# Side-chain replacements in a nanobody modeled against a DUF7352 protein

The target was a DUF7352 domain-containing protein from unclassified Caudoviricetes.

Target sequence: MITIWKYTVPVTDSTGFIVKDAKLICVLSAALTPNTDPRKHEIDIWVVVDRSQITEPLTVPIEIRGTGNPLFEVGDFIGTVRDGDFLVWHVFTGADFKGWKVANYG

Starting nanobody, numbered sequentially: QVQLVQSGGGLVQAGGSLRLSCAASVRKFSLFSFGWYRQAPGKQRELVADINRSGIENYADSGKGRFTISRDNAKNTVYLQMNRLKPEDTAVYYCHAVFVLLRLDSAWGQGTQVTVSS

The two are predicted to dock like this:
Amino acid sequence: MITIWKYTVPVTDSTGFIVKDAKLICVLSAALTPNTDPRKHEIDIWVVVDRSQITEPLTVPIEIRGTGNPLFEVGDFIGTVRDGDFLVWHVFTGADFKGWKVANYG
Amino acid sequence: QVQLVQSGGGLVQAGGSLRLSCAASVRKFSLFSFGWYRQAPGKQRELVADINRSGIENYADSGKGRFTISRDNAKNTVYLQMNRLKPEDTAVYYCHAVFVLLRLDSAWGQGTQVTVSS
């Protein structure tokens, strides 16, 4: 069964999440996590998974960069999110984690 | 912390029926999705059936037409009704819970042996 799961990561230069108990198919998008505490800066990332296939746990590395900061050691672009009036985050997979923006069935 | 306690397995003759139960010790049970998986010796764990938060059911081909997944949100319990059992259904059966709000959380039950004699 193909479905969409959501992971939440902190806003930091390098972070990630682990996909387990399903097969990762593709990475969809990113958005700022709604939060009642304005000091918490988190990003939601949606992925497509196949629950009928259980693969080894897969670490999905995430790189986050602010506008104007050096851009290196990044993979596929996931999205750009606004964080209030003044902060903008650009979200990527890790440099060695490419090819996941298109559905991968094989 | 999600804890799943399974019951209802055992030995049954071919053509018989069993009902597996999975009791969840969680808050907000209705927001979880559940699945039943099975694993025979030397084989990978495979999906048998799943049921989402809205009650939509899906079945693997191996049990379609014979197996029924259900959930009782009042009792915090998920069931697998297995009819017309075959020796090929012999396996350890596991329930699996998934919660995706705020932070992804998941857990496996302890497993229950189902043995179908010819």

All structures and binding outcomes below are predictions from modeled complexes, not measurements.

## S33→D

With S33→D engineered into CDR1, the target was predicted to find the binder a tighter partner. The starting design had no reliable docked arrangement, whereas this mutant adopted one, with D33 grazing target R51. A carboxylate near arginine may have offered a favorable charge, although no salt bridge formed between them. The mutant became the reference, the design on which further replacements were made and judged.

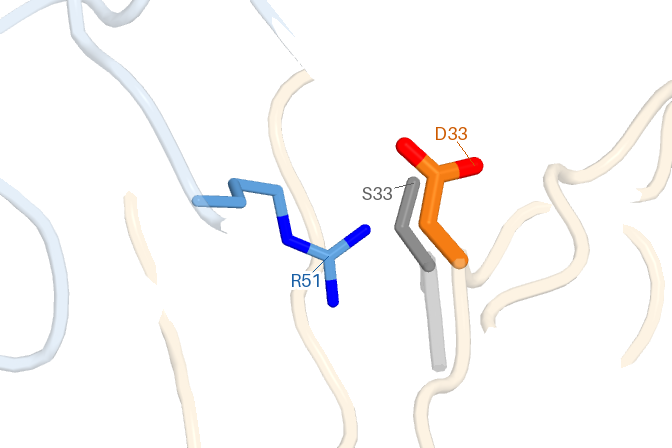
S33→D beside target R51, with the old side chain in gray, the new one in orange and target residues in blue. Only one of the repeated predictions is pictured each time, with dashes for its possible hydrogen bonds; the text follows the consensus of the predictions, so the two can differ.

## R103→T

When R103→T was introduced into CDR3, predicted binding was essentially unchanged. Arginine had rested against target T8 and formed a salt bridge with target E42, while threonine made no lasting contact. Those interactions apparently brought little net benefit. The reference was retained.

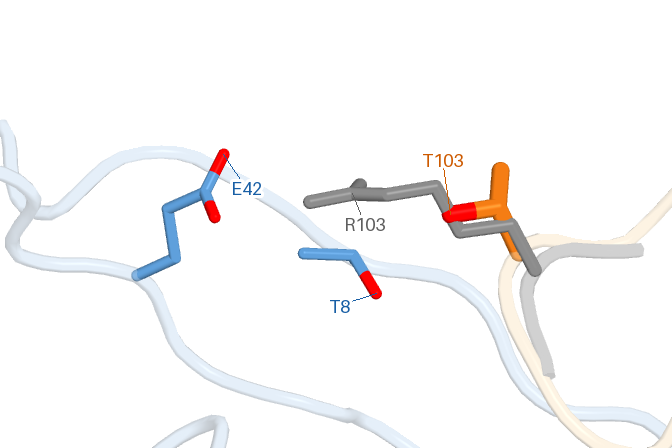
R103→T with target T8 and E42.

## V100→P

Following V100→P in CDR3, the target was expected to be bound better than by the reference. Valine had packed against target W5, while proline only brushed W5 and K6. Closer packing therefore did not explain the gain; proline may instead have restricted the loop to a suitable shape. The replacement was carried forward.

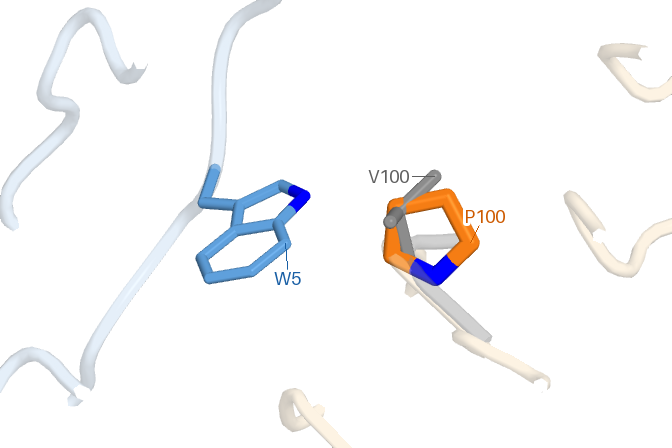
V100→P with target W5.

## N58→E

The binder was next modified through N58→E in CDR2, and its computed affinity held steady. Glutamate lay against target M1, which asparagine had only skimmed, and binder D50 gained a salt bridge with target R51. These additions brought no clear advantage, and the replacement was set aside.

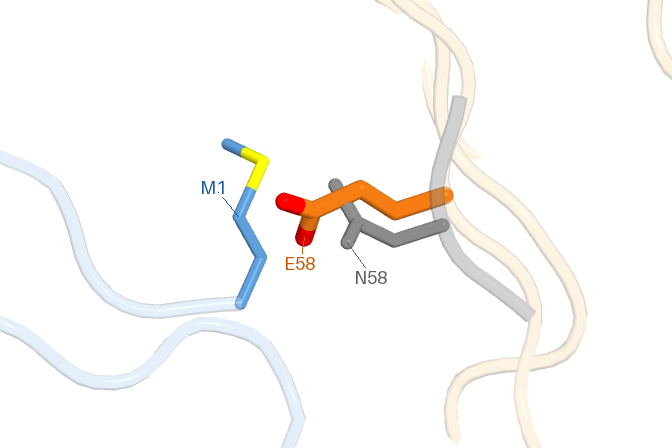
N58→E with target M1.

## R103→P

Adding R103→P made predicted binding tighter. Arginine's contacts with target T8 and E42 disappeared, as did its unfavorable proximity to the positive target K40. Proline instead packed against target W5 and Y7, whose aromatic faces suit its nonpolar ring.

The surrounding loop also rearranged. Binder L104 left W5 and Y7, and binder L102 lost its hydrogen bond to target K6. In exchange, binder P100 packed on W5 and formed a backbone-to-backbone hydrogen bond with K6, while binder L101 settled against K6. Since threonine had removed the same positive charge without benefit, proline's shape and packing were the likelier causes. This mutant became the reference.

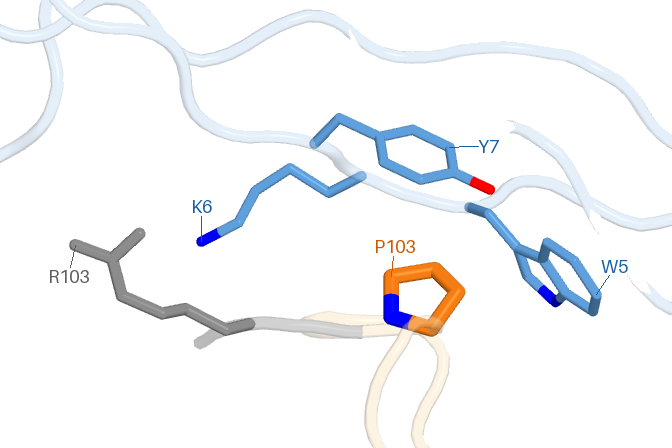
R103→P with target W5, K6 and Y7, the old binder superimposed on the new pose.

## L101→I

Taken alone, the L101→I mutant was predicted to bind about as tightly as the reference. Isoleucine, which branches closer to the backbone, only grazed target K6 where leucine had packed against it, and binder P100 lost its packing on target W5. Neither CDR3 contact seemed essential. Leucine was kept.

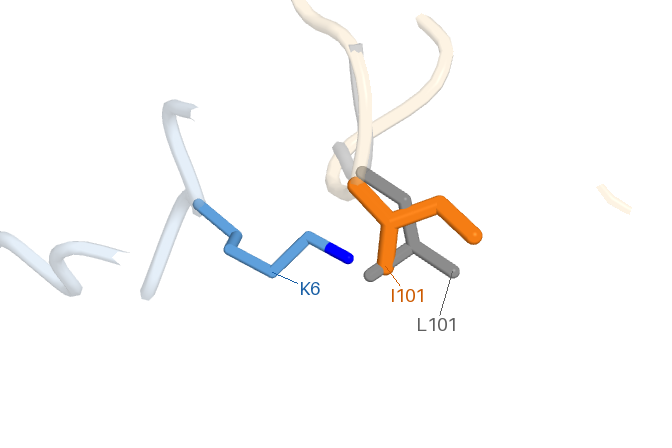
L101→I with target K6.

## L102→D

Once L102→D was built into CDR3, the target was predicted to find the binder a far tighter partner. Both side chains made only glancing contact with target K6. Elsewhere, binder D50 gained a hydrogen bond to the backbone of target M1, and binder N52 packed against M1. Binder P100 and L101 lost their packing on target W5 and K6, respectively, and binder S106 lost a hydrogen bond to target K20.

These exchanges did not readily explain so large a gain. Aspartate may have complemented the nearby lysine's charge, or suited the loop better than a poorly packed leucine. The mutant became the reference.

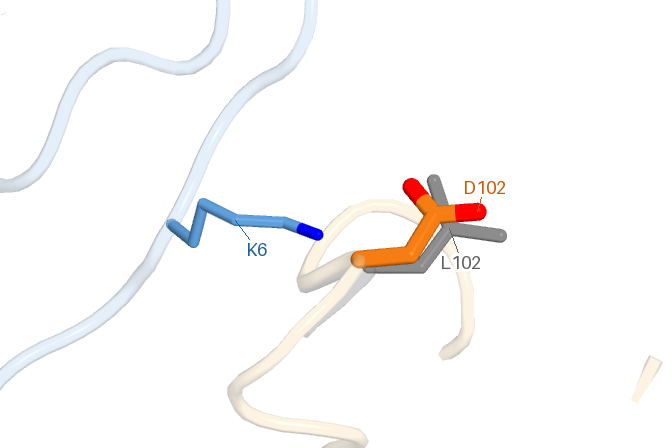
L102→D with target K6.

## V98→E

When V98→E was introduced into CDR3, modeled binding was greatly weakened. Valine had packed against target W5, and with glutamate the complex no longer had a dependable arrangement. A charge at this nonpolar contact probably carried a heavy cost in lost hydration. Valine was retained.

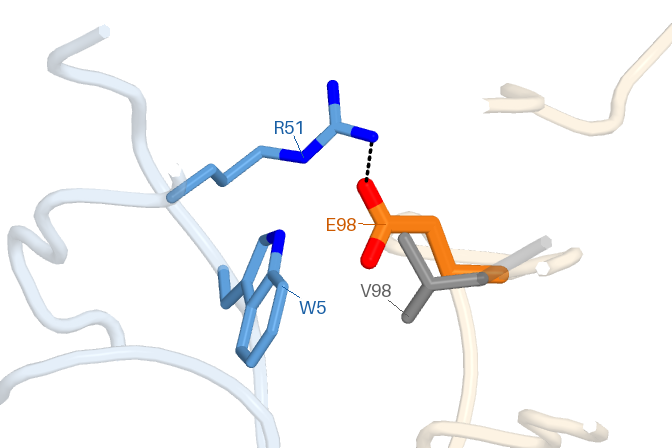
V98→E with target W5 and R51.

## N58→E revisited

Following N58→E on the updated reference, the target was expected to be bound about equally well. Glutamate preserved asparagine's packing on target M1 and added a hydrogen bond to its backbone. Binder L47 also reached M1, but binder D50 and N52 lost their contacts with it. The mutant seemingly traded one hold on M1 for another and was not adopted.

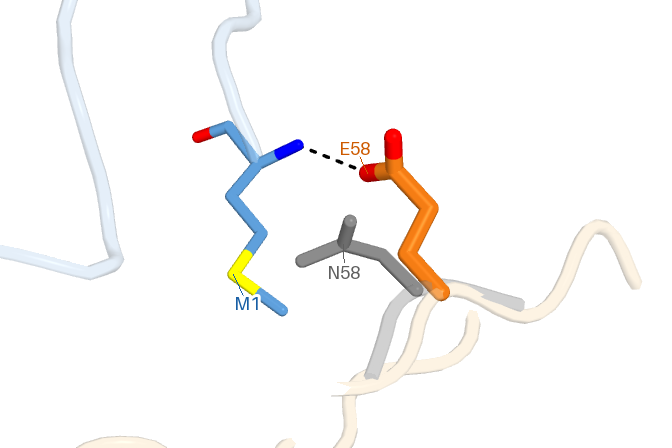
N58→E in the updated reference, with target M1.

## N52→S

Modification through N52→S in CDR2 left computed affinity steady. The shorter serine did not sustain asparagine's packing on target M1, and binder D50 lost its hydrogen bond to the M1 backbone. Both interactions appeared dispensable, and the reference stood.

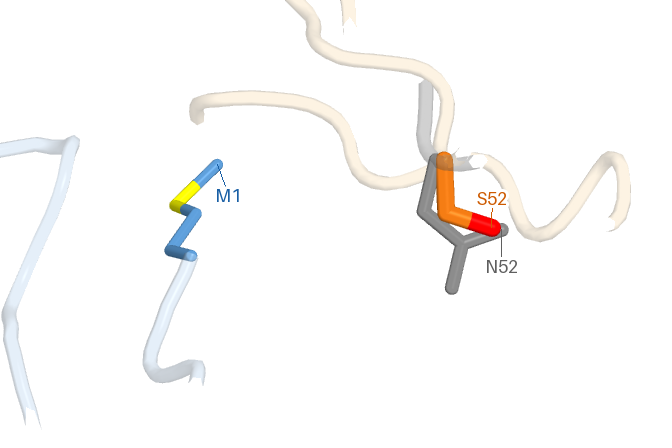
N52→S with target M1.

## N52→D

Adding N52→D made no appreciable difference to predicted binding. Although similar in size to asparagine, aspartate also lost contact with target M1. The hydrogen bond from binder D50 to M1 again disappeared, while binder S106 regained one to target K20. Position 52 thus seemed tolerant of small polar residues. Asparagine remained.

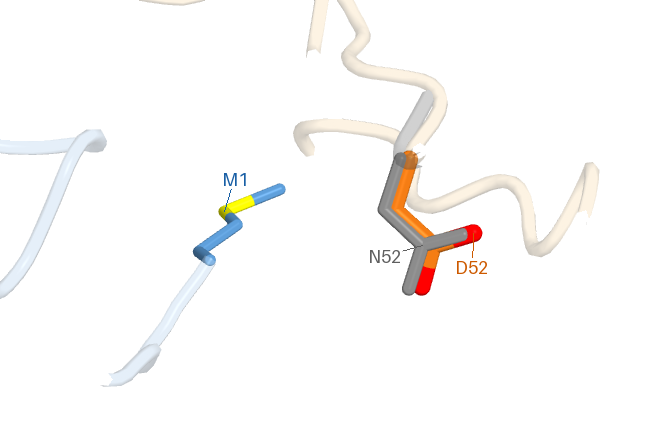
N52→D with target M1.

## G35→W

On its own, the G35→W mutant was predicted to bind far less tightly than the reference. This CDR1 glycine had just touched target R51, and with tryptophan no reliable complex emerged. The bulky indole probably occupied space needed for the target's approach. Glycine was kept.

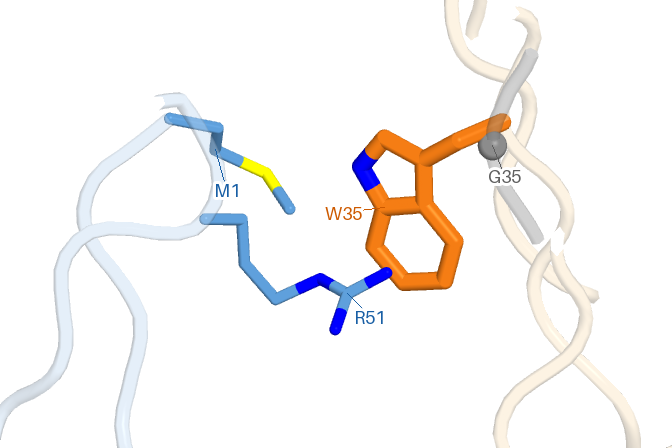
G35→W with target M1 and R51.

## L104→H

With L104→H engineered into CDR3, the binder was expected to be an essentially unchanged partner. Leucine had only skimmed target I18, and histidine made no persistent contact, suggesting that the position had become peripheral. The D50 hydrogen bond and N52 packing that linked the binder to target M1 were lost without evident cost. The replacement was not kept.

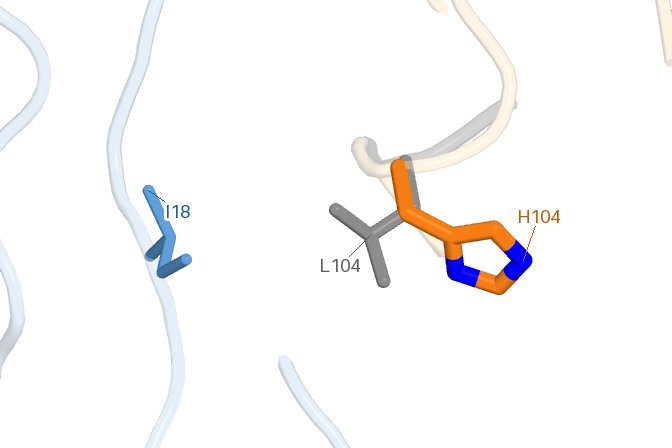
L104→H with target I18.

## I56→L

When I56→L was introduced into CDR2, modeled binding stayed much the same. Isoleucine's faint contact with target M1 vanished, as did the packing of binder N52 there. Exchanging similar hydrophobic residues at the interface margin apparently mattered little, and the reference was retained.

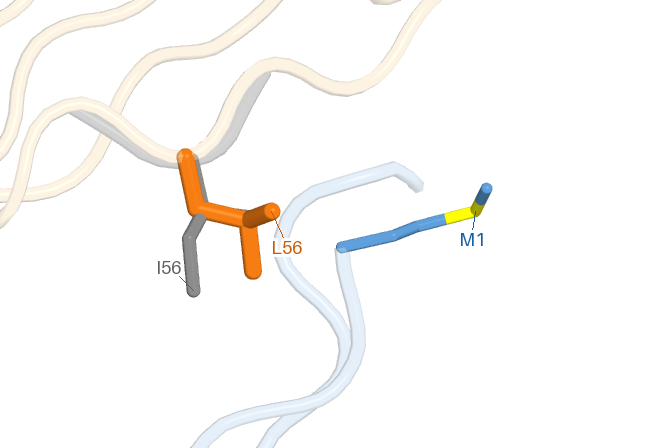
I56→L with target M1.

## D50→Y

Following D50→Y in CDR2, the target was predicted to be bound worse than by the reference. Aspartate had packed on target M1, hydrogen-bonded to its backbone and formed a salt bridge with target R51. Tyrosine packed against both residues but made neither polar interaction. Binder N52 left M1, while binder L47, L101 and S106 gained contacts with target M1, K6 and K20, respectively.

Because other mutants had shed the M1 hydrogen bond harmlessly, the lost salt bridge was the likelier cause, perhaps together with tyrosine's bulk. Aspartate was kept.

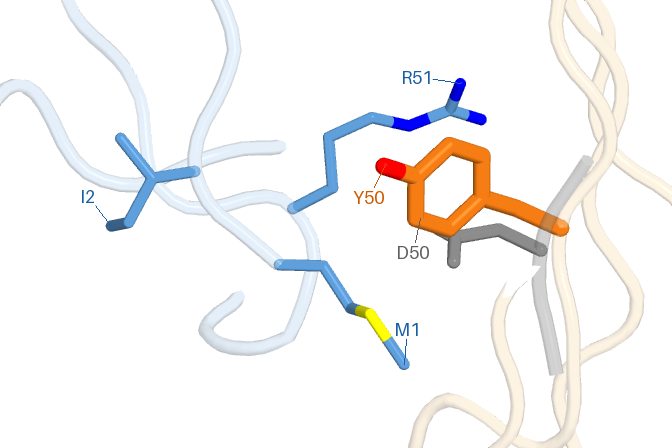
D50→Y with target M1, I2 and R51.

## P103→W

The binder was then modified through P103→W, and its computed affinity fell sharply. Tryptophan maintained proline's packing on target W5 and Y7 and extended to target K20 and D21. Binder L101 gained a backbone hydrogen bond to target K6, while binder D50 lost its hydrogen bond to target M1 and binder N52 its packing there.

Broader contact was thus no advantage. Together with the arginine and threonine results, this suggested that the site favored a compact ring that also constrained the loop. Proline was retained.

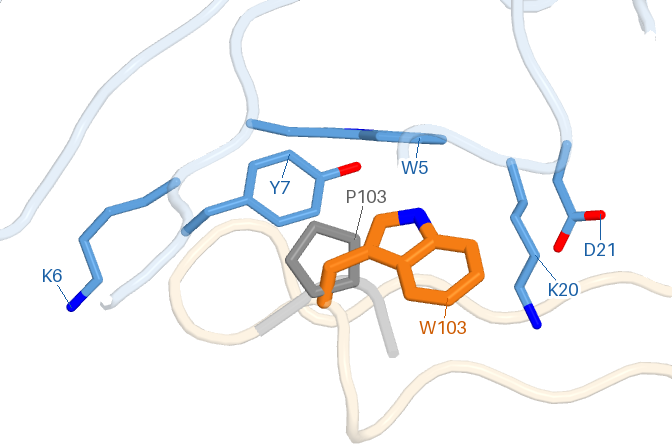
P103→W with target W5, K6, Y7, K20 and D21.

## P100→E

Adding P100→E made predicted binding much weaker. Proline's backbone hydrogen bond with target K6 was lost, and glutamate only grazed target I4, W5 and K6. Binder S106 gained a hydrogen bond to target D21, while the D50 hydrogen bond and N52 packing at target M1 disappeared. As proline had also outperformed valine, its rigidity probably helped align CDR3 with the target strand. The replacement was rejected.

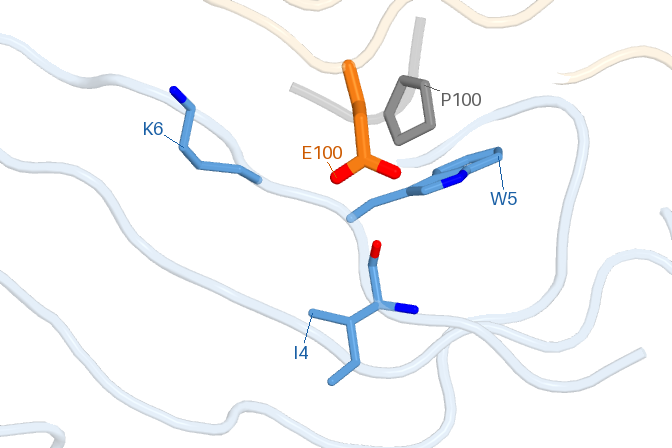
P100→E with target I4, W5 and K6.

## S106→V

Taken alone, the S106→V mutant was expected to bind less tightly than the reference. Both CDR3 side chains lightly touched target K20 and D21. Binder P103 gained packing on target K6, and the binder again lost the D50 hydrogen bond and N52 packing at target M1. The contacts offered no clear explanation, although a hydroxyl plausibly suited these charged neighbors better than a hydrophobic branch. Serine was kept.

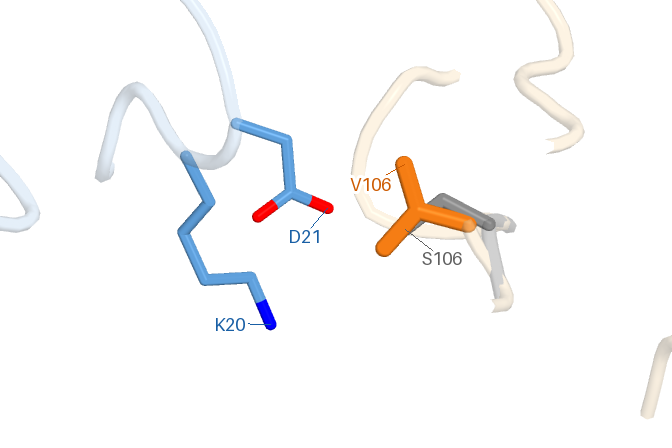
S106→V with target K20 and D21.

## S33→D + V100→P + L102→D + R103→P

The best design overall carried these four replacements. It was predicted to bind far better than the starting nanobody, through a confidently modeled interface.

Final sequence: QVQLVQSGGGLVQAGGSLRLSCAASVRKFSLFDFGWYRQAPGKQRELVADINRSGIENYADSGKGRFTISRDNAKNTVYLQMNRLKPEDTAVYYCHAVFPLDPLDSAWGQGTQVTVSS

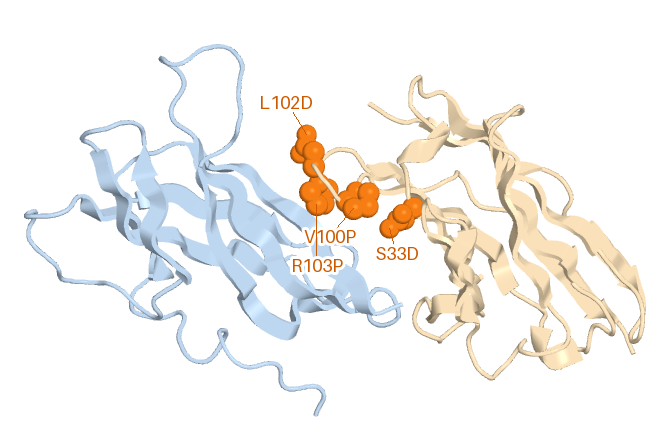
The final complex, with the target in pale blue, the binder in pale orange and the side chains that differ from the start as orange spheres.

## What the predictions favored

Along the target's W5–Y7 strand, the predictions favored compact nonpolar residues in CDR3: V98 against W5, P100 bonding to the K6 backbone, and P103 against W5 and Y7. Aspartate was strongly preferred to leucine at binder position 102, near target K6.

Around target R51, they favored acidic residues at binder positions 33 and 50, the latter forming a salt bridge, and room left by G35. Binder F34, Y37 and H96 also hydrogen-bonded to R51. Binder H96 and W108 engaged target D21, while framework residues Y37, R45 and W108 packed on target I54 and L47 on target S52. These supporting positions were not varied, so their preferences remained untested.

Binder positions 52, 56, 58, 101 and 104 tolerated the replacements tried, and extra contact with target M1 offered little. The predictions argued against glutamate at binder positions 98 and 100, large aromatics at 35, 50 and 103, and valine in place of the small polar S106.